Interviewer: The target is thioredoxin from Pseudomonadota: MSTLLPLKTLLSHPRLADGPLVVVALCAEWCGTCREFQPLLERIAAAHPDMLTAWADIEDDAEIVGDIDLDSFPTLAIFRHGEALHFGPTLPLEAVLTRLIERISLDGGTTQPIPAEVAALGRWLAG

The starting nanobody, numbered sequentially along its chain, is: DVQLVESGGGLVQAGGSLRLSCAASGFTISDVYMYWGRQAPGKGREWVSGIKRRTGTPAYASSVKGRFTISRDNAKNTLYLQMNNLKPEDTALYYCARREQKGPNEFKRYWGQGTQVTVSS

Modelled complex:
Amino acid sequence: MSTLLPLKTLLSHPRLADGPLVVVALCAEWCGTCREFQPLLERIAAAHPDMLTAWADIEDDAEIVGDIDLDSFPTLAIFRHGEALHFGPTLPLEAVLTRLIERISLDGGTTQPIPAEVAALGRWLAG
Amino acid sequence: DVQLVESGGGLVQAGGSLRLSCAASGFTISDVYMYWGRQAPGKGREWVSGIKRRTGTPAYASSVKGRFTISRDNAKNTLYLQMNNLKPEDTALYYCARREQKGPNEFKRYWGQGTQVTVSS
């Protein structure tokens, strides 16, 4: 069963070495839109068992993501093999999320320019 | 106007100590999440330590845990970072920061100019 993972547990996930698409949601506890977004992302994770999906709280996971420069929540960072394919805010709508994920899966997204702190998250994922 | 002014940096020998201060104006520091970050030459920004707004619960990067202590003085509206047993690897520009919610899902990060810490071997 594919689930929404806490970011801190992602490195120990047995399928990470398979090179799956890795979707990281960046949010904060105080953000009401994020609370609405979380169950949508859970449904998408369940529908895409080939990818890994993680939830990061900008405060609780600050050692990993705390200096990533963000303008809004929710924000997605999407990786494969430790390389960033997408970084940006997203609307909390299931259809929007599904189309984004499918496009990146097919096209590989755009990795440049990527903020240094987002690239560092990719390196963290690659170990 | 939100303003953050760091002070207390300087040159110190390895094993030494420094105390950084971040004087805040334009908001009450206990109402928001406050943190220290640093940027070493040629590297991206690194989160160092943060303090939860209402509880005052501290958290630390693994590289500084046990050596650094974050605290705040709500009466002076000031955030502190006590840095002990400093190492050359701690050399960096240290800055304090906060995030302010601008709308239901929008925020802006505020940070100061920083204060330089240089640890010589």
């Amino acid at each position: 069963m594919s689930t929404l993972l806490p970011l801190k547990t992602l490195l120990s996930h047995p399928r990470l070495a398979d090179g799956p698409l890795v979707v990281v949601a960046l949010c904060a506890e105080w953000c009401g839109t994020c609370r609405e977004f979380q169950p949508l992302l859970e449904r998408i994770a369940a529908a895409h068992p080939d990818m890994l999906t993680a939830w990061a709280d900008i405060e609780d996971d600050a050692e990993i993501v705390g200096d990533i420069d963000l303008d809004s929540f929710p924000t997605l960072a999407i990786f494969r093999h430790g390389e960033a394919l997408h970084f940006g805010p997203t609307l909390p709508l299931e259809a929007v999320l599904t189309r984004l994920i499918e496009r990146i899966s097919l096209d590989g997204g755009t990795t440049q320019p990527i903020p240094a702190e987002v690239a560092a998250l990719g390196r963290w994922l690659a170990g | 106007d939100v303003q953050l002014v760091e002070s207390g940096g300087g040159l110190v020998q390895a094993g030494g100590s420094l105390r950084l201060s971040c004087a805040a104006s334009g908001f009450t520091i206990s109402d928001v999440y406050m943190y220290w970050g640093r940027q070493a030459p040629g590297k991206g920004r690194e989160w160092v330590s943060g303090i939860k707004r209402r509880t005052g619960t501290p958290a630390y990067a693994s590289s500084v845990k046990g050596r650094f202590t974050i605290s705040r003085d709500n009466a002076k509206n000031t955030l502190y970072l006590q840095m002990n047993n400093l190492k050359p690897e701690d050399t960096a520009l240290y800055y304090c920061a906060r995030r302010e919610q601008k709308g239901p899902n929008e925020f802006k990060r505020y940070w100061g100019q920083g204060t330089q810490v240089t640890v010589s071997s």

Designer: All structures and shifts in binding here come from a computer model's assessment of predicted interfaces, not from measurement.

Interviewer: What does Y33V/Y35K/R99S do to the nanobody?

Designer: It ranks lower, so the starting design remains the parent. In CDR1, Y33 rests against target E59 and Y35 hydrogen-bonds to target D67, while R99 in CDR3 bonds to the backbone of target I68. The variant has no reliable pose, and no single change can be blamed.

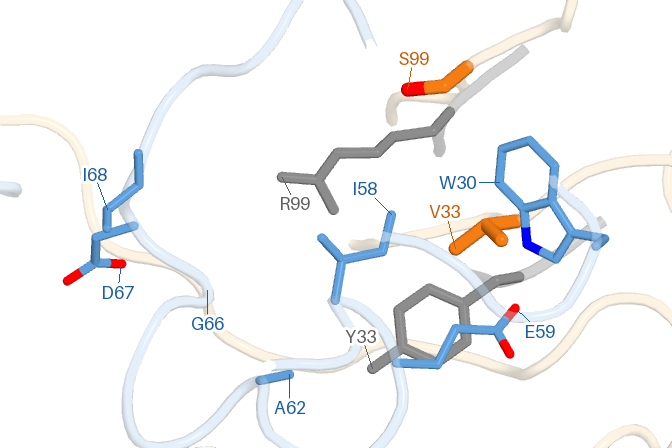
Y33V/R99S near target E59, D67 and I68, with old side chains gray, new ones orange and target residues blue. Throughout, dashed lines are the polar contacts of just the one model drawn; the description keeps to bonds found in a majority of the models.

Interviewer: And R109H, in CDR3?

Designer: It is computed to be strongly unfavorable. R109 forms salt bridges with target D67 and D69 and bonds to the D67 backbone. The variant cannot be placed confidently, but histidine is shorter and mostly neutral, so it probably suits this acidic loop poorly.

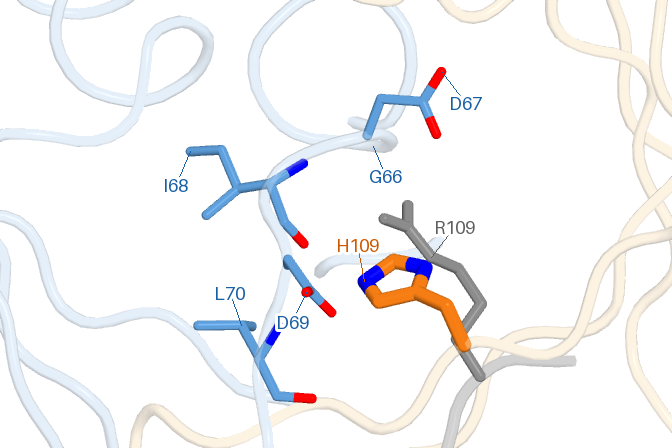
R109H laid onto the parent's pose, beside target D67 and D69.

Interviewer: What about N105L/R109G?

Designer: That ranks lower, with an uncertain pose. In CDR3, N105 touches target T33 and hydrogen-bonds to the backbone of target F73 through both its backbone and side chain. Leucine cannot make the side-chain bond, and glycine removes R109's charge. Either could matter.

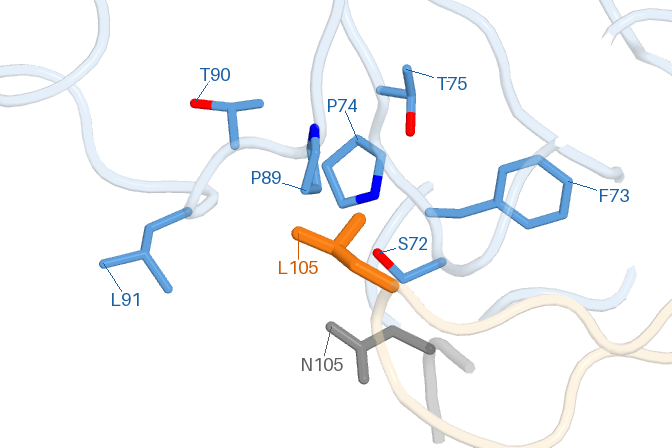
N105L laid onto the parent's pose, near target F73 and L91.

Interviewer: How does Q101E/N105T/F107L fare, all in CDR3?

Designer: It ranks higher and becomes the parent. E101 lies against target W30, which glutamine only grazed. T105 keeps the contact with target T33 and the backbone pairing with F73. L107 retains its backbone bond to target D71 and adds packing against L70 and D71. Framework W47 also gains a backbone bond to target D67. The loop may fit more closely, though no change can take the credit alone.

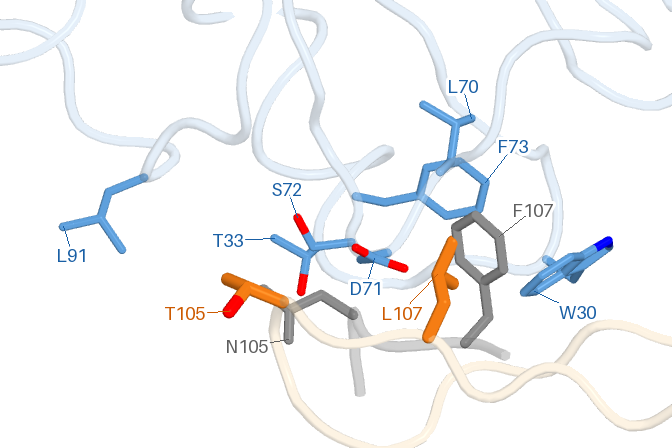
F107L/N105T among target W30, T33, L70, D71 and F73.

Interviewer: Next is R54G/K102I.

Designer: This is computed to be favorable and is carried forward. Neither position 54 in CDR2 nor 102 in CDR3 touches the target consistently, before or after. Elsewhere, binder Y35 gains packing against target D67, and framework R45 gains a salt bridge to it and a backbone bond to target E117, while W47 loses its backbone bond. The contacts offer no direct explanation.

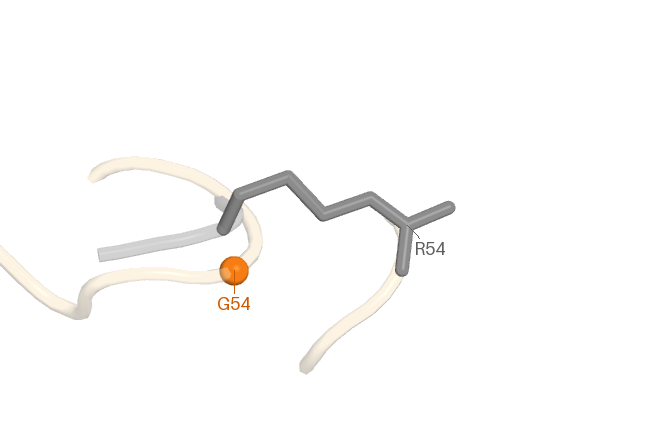
R54G, with the old binder laid onto the new pose and no target residue close enough to draw.

Interviewer: What happens with R53N/E101D?

Designer: It ranks far lower, and no dependable pose emerges. Asparagine removes the charge that R53 in CDR2 pairs with target E59. Aspartate may be too short to reproduce E101's hydrogen bond and packing with target W30. This step cannot separate the two effects.

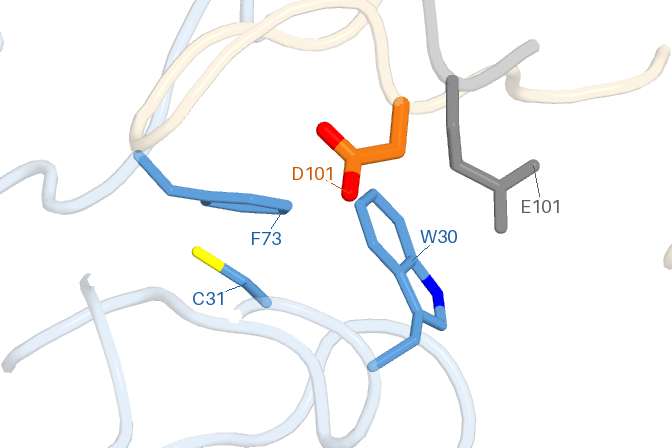
E101D laid onto the parent's pose, near target W30, C31 and F73.

Interviewer: And R53G/E101D/L107N?

Designer: That is computed to be very unfavorable too, with its placement unresolved. Besides altering the same positions, it puts a polar amide where L107 meets target W30, L70 and F73, plausibly a poor match for those hydrophobic side chains.

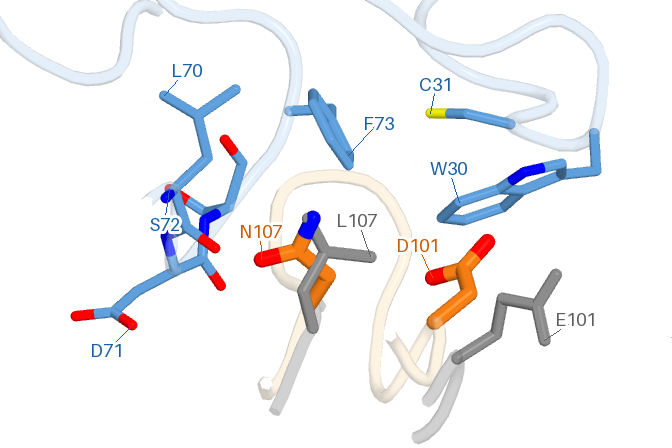
L107N/E101D near target W30, L70, D71 and F73.

Interviewer: What of Y33R/E101V/T105Y?

Designer: It ranks far below the parent. The original residues contact target E59, W30 and T33, respectively. Arginine might seem a natural partner for E59, but there is no trustworthy pose to show such a pairing or to locate the problem.

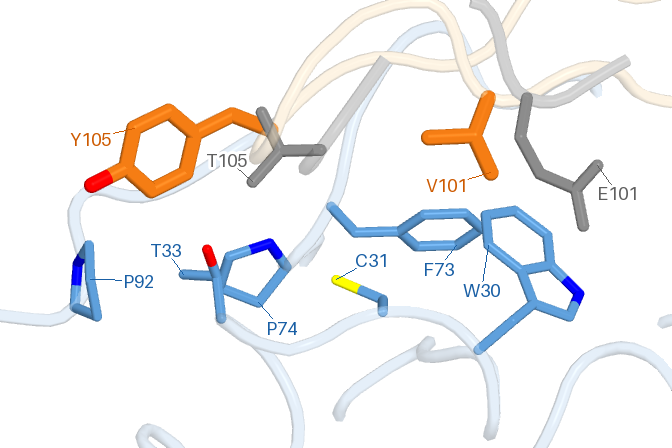
T105Y/E101V near target W30, T33 and F73.

Interviewer: How about Y33I alone?

Designer: It is computed to be strongly unfavorable, and the pose is again uncertain. This isolates binder position 33. Tyrosine's flat ring lies against target E59, and I infer that a shorter, branched side chain cannot supply the same surface.

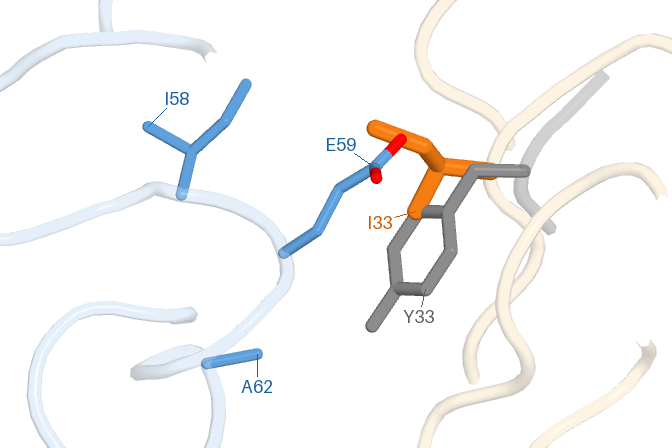
Y33I beside target I58, E59 and A62.

Interviewer: What does Y35N/T105S give?

Designer: It ranks about level, so the parent stays. N35 only brushes target D67, giving up tyrosine's hydrogen bond, and binder R45 loses contacts with target D67 and E117. S105 trades packing against target T33 for F73 and keeps the backbone pairing. Y35's bond therefore looks dispensable in this setting.

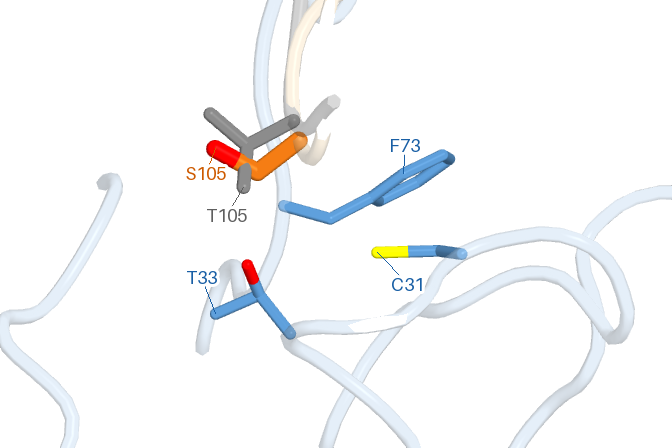
T105S near target C31, T33 and F73.

Interviewer: And E101L/T105M?

Designer: The pair ranks higher and becomes the parent. L101 gives up the hydrogen bond to target W30 but nestles against both W30 and C31. M105 keeps the backbone pairing and extends its packing from target T33 to F73 and L91. Broader nonpolar contact plausibly outweighs the losses, which include binder R53's salt bridge to target E59.

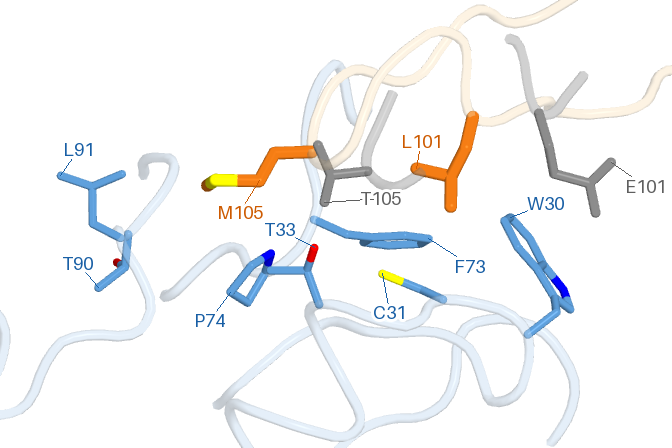
T105M/E101L among target W30, C31, T33, F73 and L91.

Interviewer: Where does R99Y/L107F land?

Designer: It ranks lower. Y99 keeps contact with target I58 and adds W30, but loses arginine's bond to the I68 backbone. F107 touches the same target residues as leucine. Binder K52 gains a salt bridge to target E59, while R45 loses its bridge to target E117. These contacts do not reveal which change is costly.

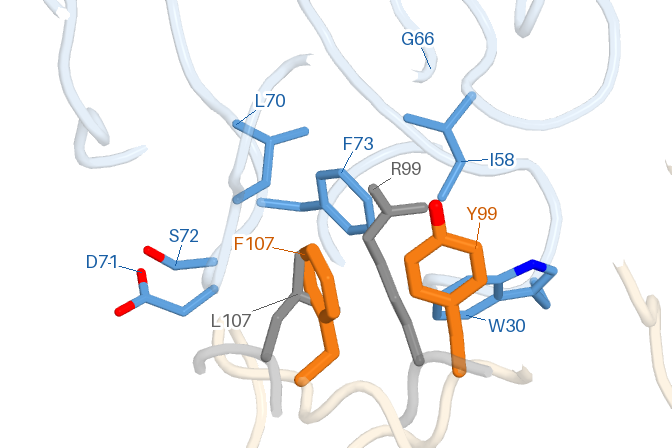
L107F/R99Y near target W30, I58, L70 and F73.

Interviewer: What about R53K/M105E?

Designer: It is computed to be roughly neutral and is not kept. K53 loses arginine's contact with target W30. E105 keeps target T33 and the backbone pairing, but no longer lies against F73 or L91. A new salt bridge from binder K52 to target E59 may compensate.

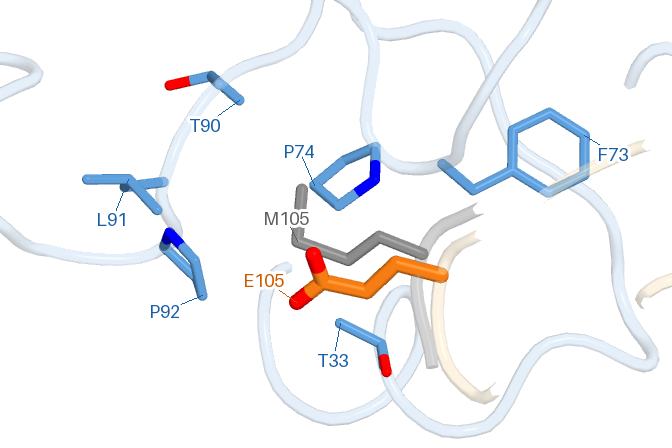
M105E near target T33, F73 and L91.

Interviewer: And M105F/R109Y?

Designer: That ranks far lower. F105 loses methionine's packing against target F73 and L91. R109 only skims target D69 in this parent, and Y109 bonds instead to the backbone of target L70. Binder R45 and S62 also lose bonds, though K65 gains a salt bridge to target E63. Removing positive charge near the acidic loop may contribute.

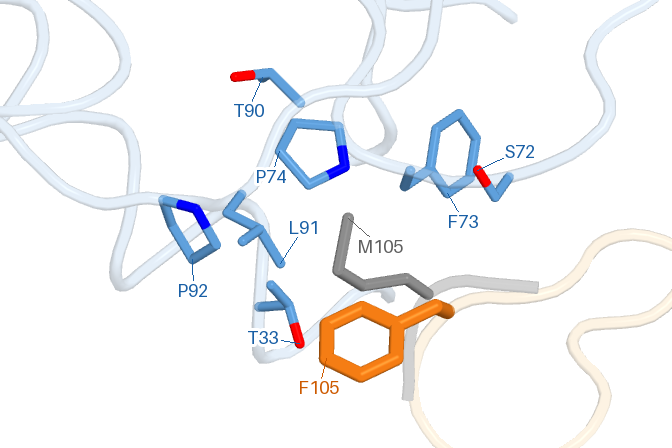
M105F, from the paired change, near target T33, F73 and L91.

Interviewer: What if L101E restores the glutamate?

Designer: The reversal is computed to be unfavorable. Glutamate still touches target W30 and C31, so leucine's advantage probably lies in offering them a nonpolar surface. Other contacts rearrange too, including the loss of binder P104's backbone bond to target T33.

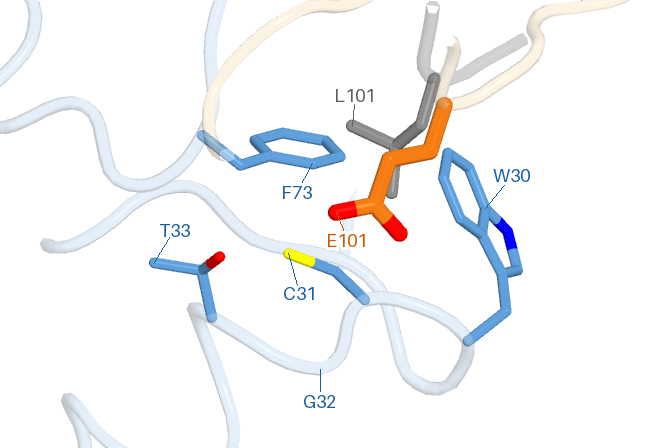
L101E beside target W30, C31 and T33.

Interviewer: And M105F by itself?

Designer: It ranks lower. The ring keeps target T33 and reaches P92, but gives up packing against F73 and L91, although the backbone bond survives. Glutamate lost that packing too in a neutral step, so the ring's rigid bulk may be the trouble. The larger drop with M105F/R109Y suggests that R109Y carries its own cost.

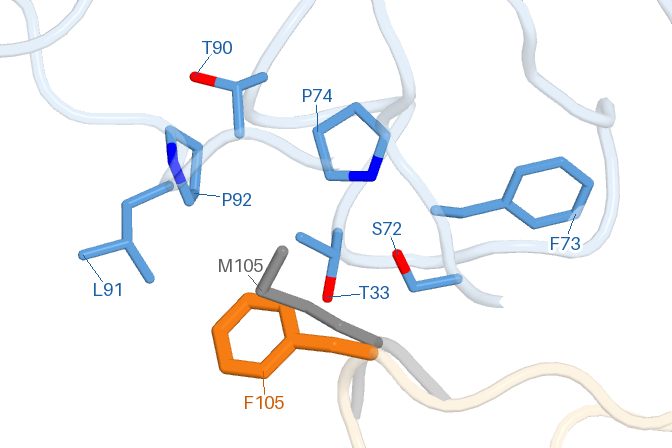
M105F alone, near target T33, F73, L91 and P92.

Interviewer: What does R99Y do by itself?

Designer: It is computed to be favorable and becomes the parent. Arginine touched target I58 and bonded to the I68 backbone. Tyrosine lies against target W30, I58 and L70 and bonds to the L70 backbone, so its ring and hydroxyl both appear useful. Binder W47, K52 and R53 gain contacts, while R45 and S62 lose some. This points to L107F as the liability in R99Y/L107F.

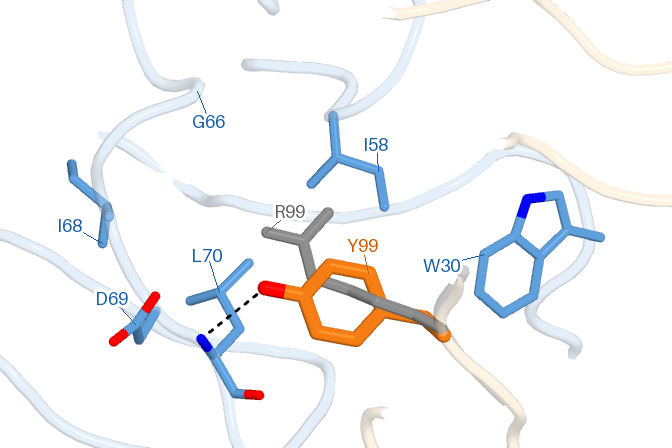
R99Y among target W30, I58, I68 and L70.

Interviewer: How does K52R/L107F compare?

Designer: It ranks far lower. In CDR2, R52 forms salt bridges with target E59 and D60, where lysine touched E59 and bridged to D60. F107 keeps leucine's partners. However, binder W47, R53 and K65 lose contacts with target D67, E59 and E63, respectively, while S62 gains bonds to E63. The larger side chains may shift how the nanobody sits, but K52R's share is unknown.

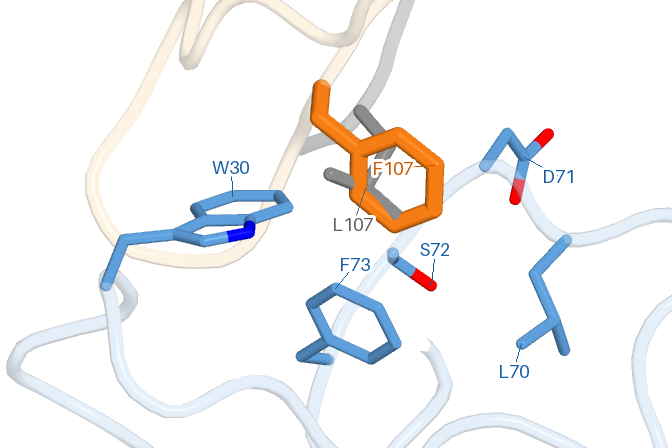
L107F among target W30, L70, D71, S72 and F73.

Interviewer: Which design comes out best overall?

Designer: The one carrying R54G/R99Y/Q101L/K102I/N105M/F107L, which ranks far above the start and has a confidently predicted interface: DVQLVESGGGLVQAGGSLRLSCAASGFTISDVYMYWGRQAPGKGREWVSGIKRGTGTPAYASSVKGRFTISRDNAKNTLYLQMNNLKPEDTALYYCARYELIGPMELKRYWGQGTQVTVSS

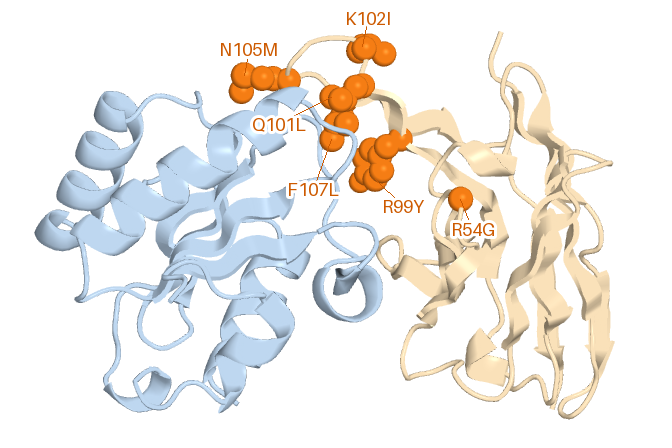
The whole final complex, with the target pale blue, the binder pale orange and side chains that differ from the start as orange spheres.

Interviewer: So what does this target want from a binder?

Designer: The predictions favor a CDR3 that pairs its backbone with target D71 and F73 and covers the hydrophobic surface around W30, L70 and F73. On the binder, that means tyrosine at 99, leucine at 101 and 107, and flexible methionine at 105, although glutamate there is tolerated alongside R53K.

Around that core, they favor keeping binder Y33 against target E59, with positive side chains facing the target's acids: K52 at D60, R53 at E29 and E59, and R109 at D69. Framework R45, W47 and K65 extend the interface across target A62 to D69.

They disfavor isoleucine at binder position 33 and phenylalanine at 105, or at 107 alongside Y99. Every variant that replaces R109 or puts aspartate at 101 also ranks lower, though most of those carry other changes as well.